The binder covered a patch of β-strands and adjoining loops on the spore germination immunoglobulin-like domain-containing protein of Ilumatobacter sp. All structures and binding outcomes described here were computed, and none was measured.

Target sequence: MAEEIINQAGPLPIEAKVQTGSTGPASLAVAGSAWSETKNAMLGVDVEFDGTVVGTAKIFSNGTKTHRALVSMHFAVELDKPFTGDPPTEPPVYTVILKPTNGETITDFNDWFQVVLNF

Starting binder, a 64-residue minibinder: DEEEMSRDELMKRVESAIEKLGITVSEEMLDATVNNLAEDEDEDYEELKEAFDAFVKFLKQEQS

Structure prediction before any mutation:
Amino acid sequence: MAEEIINQAGPLPIEAKVQTGSTGPASLAVAGSAWSETKNAMLGVDVEFDGTVVGTAKIFSNGTKTHRALVSMHFAVELDKPFTGDPPTEPPVYTVILKPTNGETITDFNDWFQVVLNF
Amino acid sequence: DEEEMSRDELMKRVESAIEKLGITVSEEMLDATVNNLAEDEDEDYEELKEAFDAFVKFLKQEQS
């Protein structure tokens, strides 16, 4: 099962929420791009799931101001929250945040980001 | 030919450096980086060498 939770232009950070009652192992598929004013830099986008960085999507950039596609990555996550409310009938909510991993990594409205939860 | 830096030549040089230095890198990262280096037709040999050396340096830093 797959749910697209981010499909939008930068800049980062981007925050999105997903509501699901599913439990067990899942993955976040992440794609995007970034650029730099620093020549020969490793660029990266941290993937935060419910307050924990679960991984970083990266690309080496050999030029300045050229947008480079990140190496597409899948990051393991665990869906383990209980239903909420009184009575507890509401599926839980998880938060995904994408943010630059370092100061060399720049994003703008010409960078497009996608995150899909596979569960 | 040292003055001709095709994608295949770049790949050979990176693979040789990786093997010699014992560096681990995913195939996806290697392919993406070499393709990006090969696409920059404005770079001369010295600029490509600088980029290559920087890439290897970052990979080494990630393993430490």

On the target, Asn40 to Met42 and Lys58 to Phe60 lay in strands, with Lys39, Asn62, Arg68 and Val71 in loops around them. The binder faced this patch with its second and third helices and the loop between them. Each round mutated the best design so far, the parent.

The first round, M29S with F55L and L59Y, yielded a binder predicted to be looser. Met29 on helix 2 had lain against the target's Lys58, Ile59 and Val71, whereas serine reached only Val71. On helix 3, Leu55 kept the target's Phe60 but lost Met42, and Tyr59 made no lasting contact. The binder's Thr33 also left Phe60, and new hydrogen bonds from its Asn36 apparently did not make up for the lost packing.

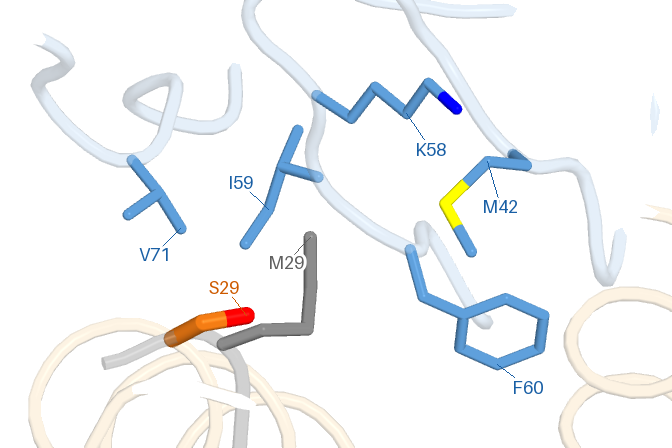
M29S beside Met42, Lys58, Ile59, Phe60 and Val71, with the old side chain gray, the new one orange and target residues blue. Here and below, any dashes link polar atoms that lie close in one sampled model; a bond that most other predictions lack is treated as absent in the text.

After M29Q and F58S, the binder showed a large loss in predicted affinity. The binder's Phe58 had rested on the target's Ala41, Met42 and Phe60. The variant could not be placed reliably, though making two hydrophobic contacts polar at once was a plausible cause.

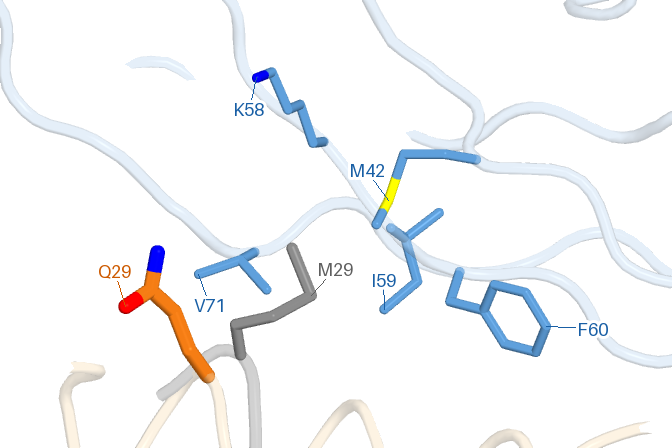
M29Q laid onto the parent's pose, near the target's Lys58, Ile59 and Val71.

With L37I and L48Q, the complex was predicted to form more readily. Ile37 on helix 2 sat against the target's Asn62 as leucine had, and position 48 on helix 3 had no persistent target contact either way. The contacts did not explain the gain, but this design became the parent.

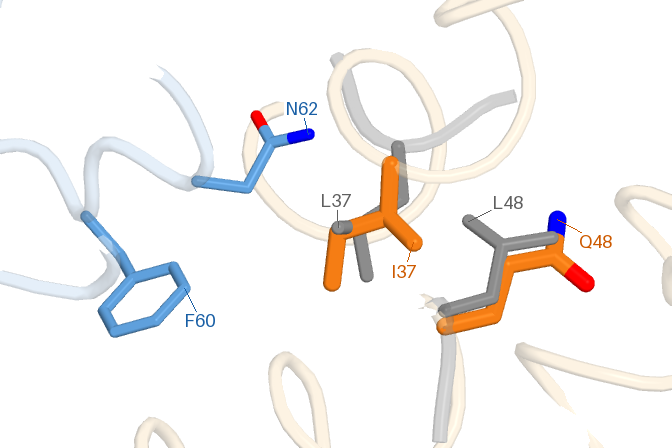
L37I and L48Q, with the target's Phe60 and Asn62.

M29Y and L59N gave a looser binder in the model. Tyrosine held the target's Ile59 and Val71 but exchanged Lys58 for Met42, while the binder's Phe55 lost Met42, perhaps displaced by the ring. Asn59, like leucine before it, only grazed Met42.

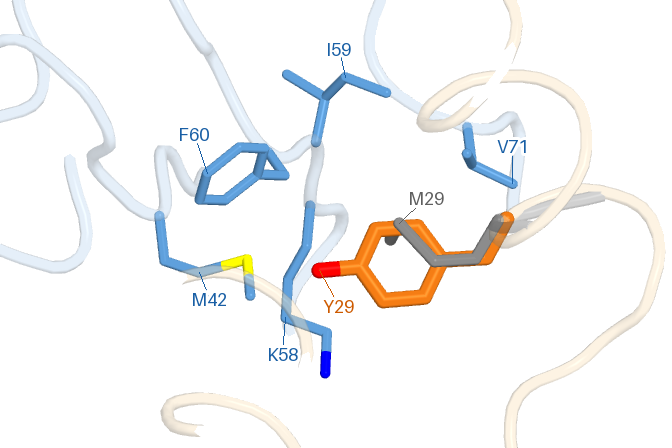
M29Y near the target's Met42, Lys58, Ile59 and Val71.

Pairing M29Y with E50Y brought a steep fall in computed affinity. This time Tyr29 kept all of methionine's partners and added the target's Met42, while position 50 on helix 3 still just brushed the target's Asn40. Extra contact did not mean a better fit, and the cause remained unclear.

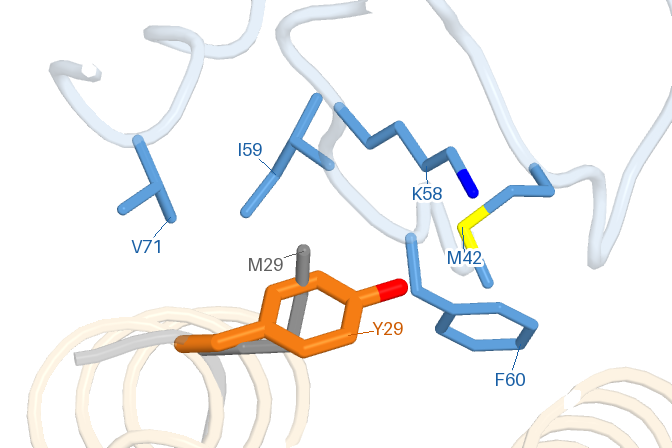
M29Y with the target's Met42, Lys58, Ile59, Phe60 and Val71.

With I37V and E43M, the complex was expected to form about as readily as the parent's. Valine still met the target's Asn62, and Met43 in the binder's loop replaced glutamate's hydrogen bond to Asn62 with packing. That edge seemed tolerant, and the parent was kept.

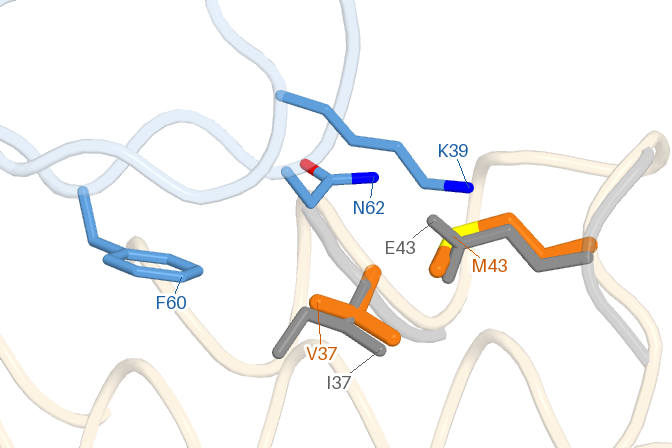
E43M and I37V near the target's Lys39, Phe60 and Asn62.

F55Y and L59M yielded a weaker predicted binder. Tyr55 retained the target's Met42 and Phe60, Met59 remained marginal, and the binder's Asn36 gained a hydrogen bond to the Phe60 backbone. A hydroxyl may have been costly in these nonpolar surroundings, but no lost contact accounted for the result.

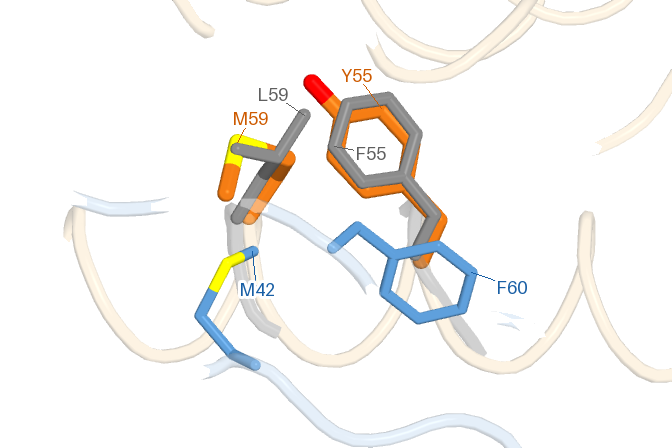
F55Y and L59M beside the target's Met42 and Phe60.

After E28I, M29L and I37Y, modelled affinity dropped sharply. All lay on helix 2, where Glu28 had skimmed the target's Val71 and Ser72. No dependable pose emerged, so crowding by tyrosine near the target's Asn62, or leucine's shorter reach, could only be suspected.

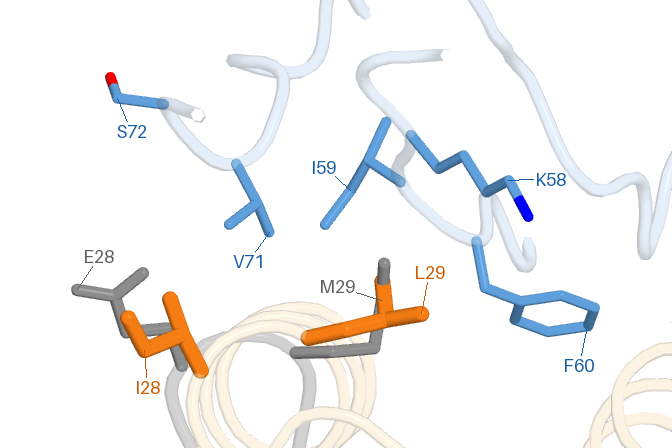
M29L and E28I near the target's Lys58, Ile59, Val71 and Ser72.

With T33I and F58H, the complex was predicted to form far less readily. The binder's Thr33 and Phe58 had both contacted the target's Phe60, and the variant's position was again uncertain. As with serine earlier, a polar residue at binder position 58 probably suited the hydrophobic patch poorly.

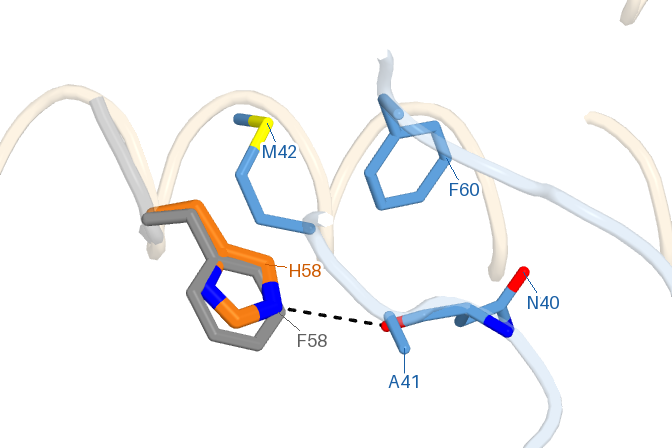
F58H beside the target's Asn40, Ala41, Met42 and Phe60.

A51S and F58L, both on helix 3, yielded a tighter binder by prediction. Ala51 had only brushed the target, whereas serine's hydroxyl could reach its Asn40, and a hydrogen bond formed. Leu58 preserved the packing on the target's Ala41, Met42 and Phe60 with less bulk. Either could have helped, and both passed into the new parent.

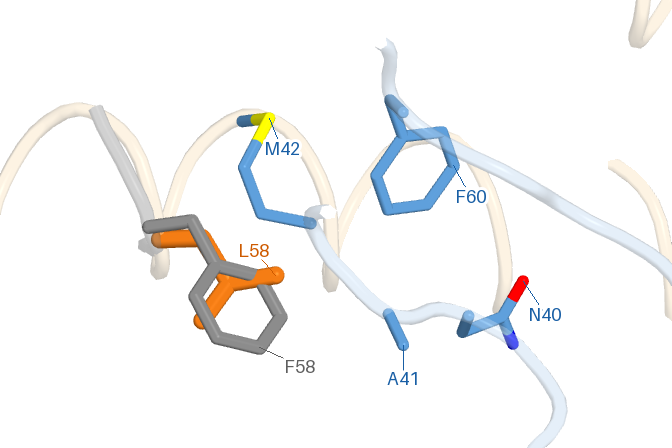
F58L with the target's Asn40, Ala41, Met42 and Phe60.

After E27Q, E39G and Y45E, the binder showed a large loss in expected affinity. None of the original side chains had held the target, and Gly39 merely grazed its Asn62. Yet the binder's Met29 lost the target's Lys58 and Ile59, and Thr33 lost Phe60, while Asn36 gained contacts with Phe60 and Asn62. Glycine at the end of helix 2, or removal of Tyr45, may have altered how the helices sat.

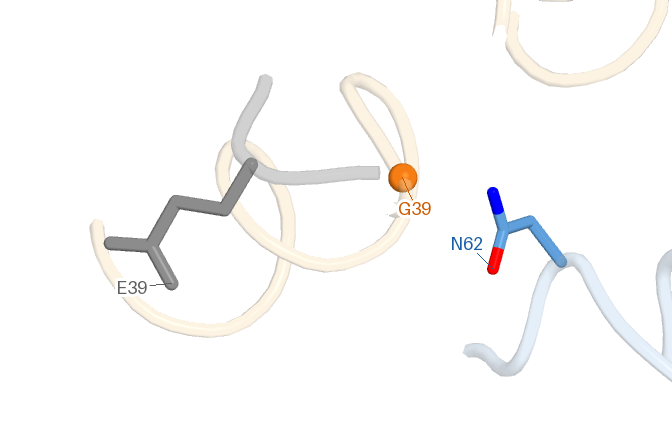
E39G near the target's Asn62, with the old binder laid onto the new pose.

With E50K, L58F and E62A, the complex formed less readily in the model. The restored phenylalanine had the same partners as leucine, and Lys50 stayed peripheral. The clearest change was that Ala62 on helix 3 could not keep glutamate's salt bridge to the target's Lys58, a likely contributor.

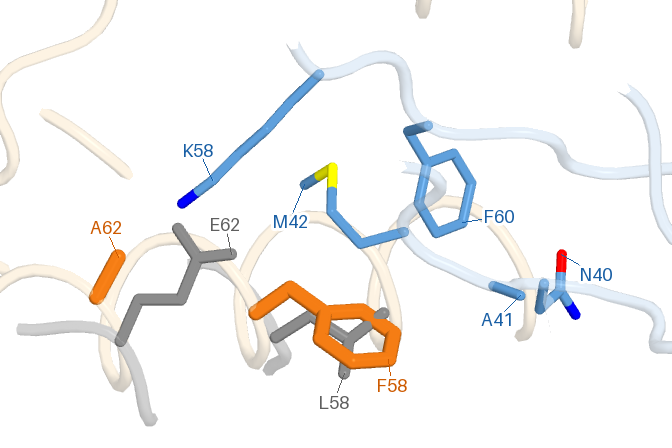
L58F and E62A near the target's Ala41, Met42, Lys58 and Phe60.

M29L and S51N produced a looser predicted binder. Leu29 lost the target's Lys58, while Asn51 kept the hydrogen bond to Asn40 and pressed against both Asn40 and Asn62. The binder's Asp40 and Glu43 lost their hydrogen bonds to Asn62, and Glu43 took over the salt bridge to the target's Lys39 from Glu47. The larger amide may have disturbed this polar network.

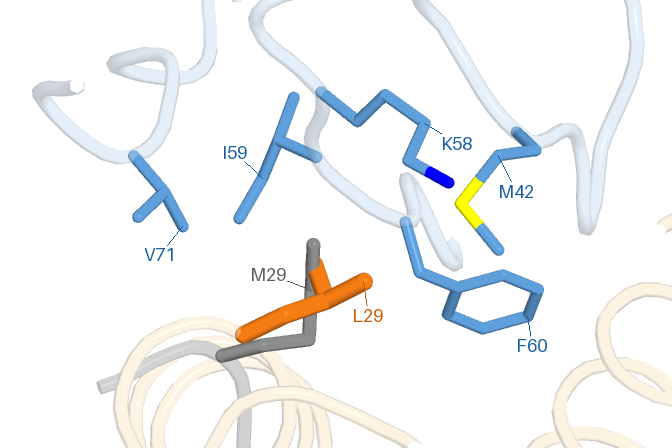
M29L beside the target's Lys58, Ile59 and Val71.

After I37L, A54L and L58Y, computed affinity fell a long way. Ala54 on helix 3 had nestled against the target's Asn40 and Phe60, but leucine touched only Asn40, suggesting that it was too large to fit. Leu37 and Tyr58 kept their positions' partners, while the binder's Glu43 switched from the target's Asn62 to Lys39.

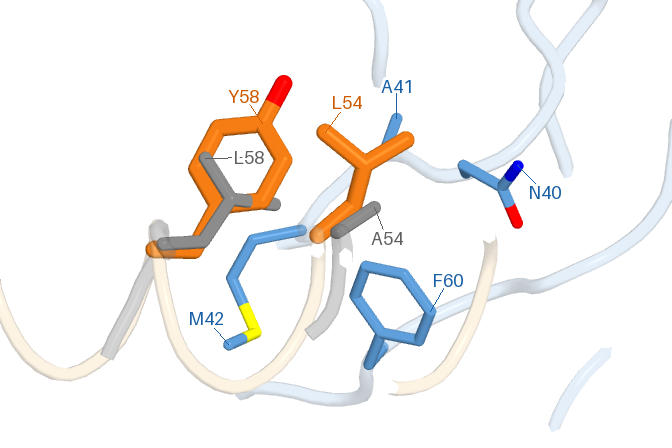
L58Y and A54L with the target's Asn40, Ala41, Met42 and Phe60.

With T33F and E47N, the complex was expected to form less readily. Phe33 still lay on the target's Phe60. On helix 3, Asn47 reduced the salt bridge with the target's Lys39 to a hydrogen bond, although the binder's Glu50 supplied a replacement. Either the ring's bulk or the altered charge pairing could have been responsible.

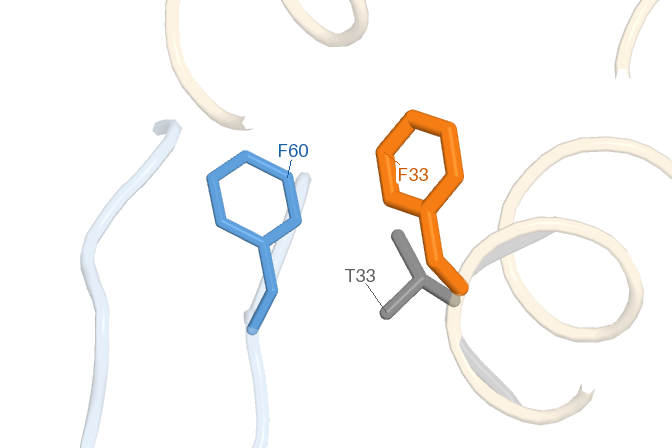
T33F beside the target's Phe60.

E3N, D31E and F52V yielded a binder predicted to be tighter, and it became the parent. These positions, in the N-terminal loop, helix 2 and helix 3, had no sustained target contact before or after. Any benefit was presumably indirect, perhaps through the binder's own fold.

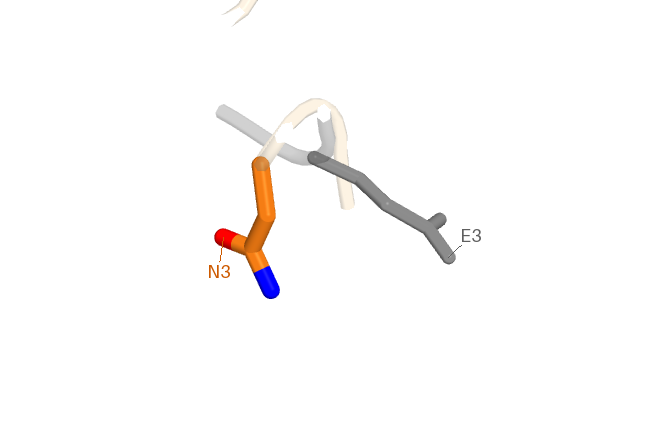
E3N, with no target residue close enough to be drawn.

After M29V and A54L, the binder showed a large loss in predicted affinity. Val29 reached only the target's Val71, giving up Lys58 and Ile59, and Leu54 again lost Phe60. One side chain seemed too short and the other too large.

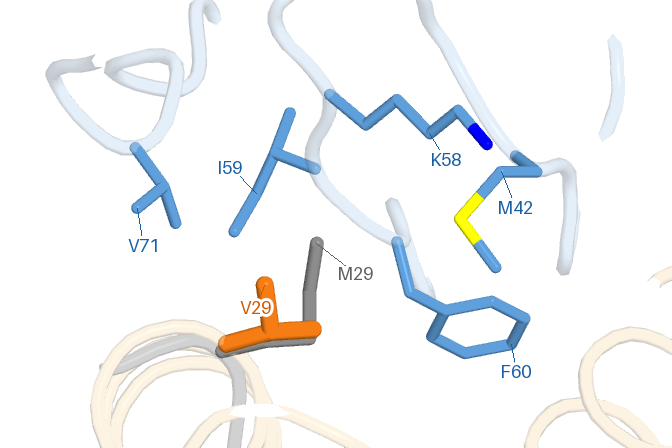
M29V near the target's Lys58, Ile59, Phe60 and Val71.

The best design was therefore the parent from round sixteen, carrying E3N, D31E, L37I, L48Q, A51S, F52V and F58L. It was predicted to bind far better than the start, with a confidently modelled interface.

Final binder: DENEMSRDELMKRVESAIEKLGITVSEEMLEATVNNIAEDEDEDYEEQKESVDAFVKLLKQEQS

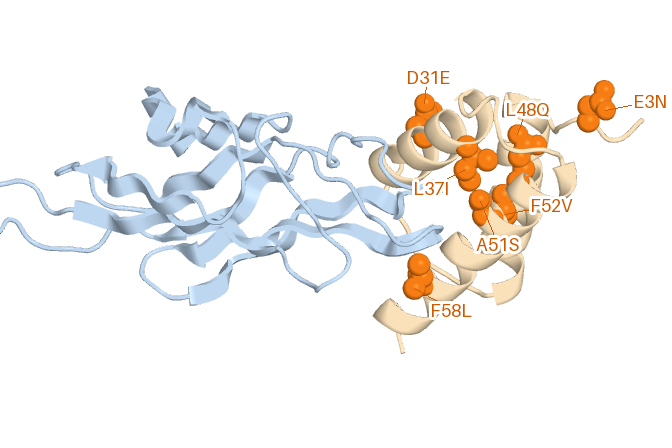
The final complex, with the target pale blue, the binder pale orange and side chains that differ from the start as orange spheres.

Since mutations always came in groups, preferences at single positions were inferences. The predictions favored a hydrophobic center over the target's Ala41, Met42 and Phe60, built from the binder's Phe55, Leu58 and a small Ala54, with Thr33 alongside. They also favored long, flexible Met29 across the target's Lys58, Ile59 and Val71, as every variant that replaced it fared worse.

Around that center, the preferred design paired the binder's Glu47 and Glu62 with the target's Lys39 and Lys58, and offered the small hydroxyl of Ser51 to Asn40. Its Asn36 rested on the target's Arg68, and its Asp40, Glu43 and Ile37 met Asn62, where methionine at 43 with valine at 37 was also tolerated. The predictions argued against polar residues at binder position 58, extra bulk at 54 and removal of the flanking acids, and showed that positions away from the interface could matter in either direction.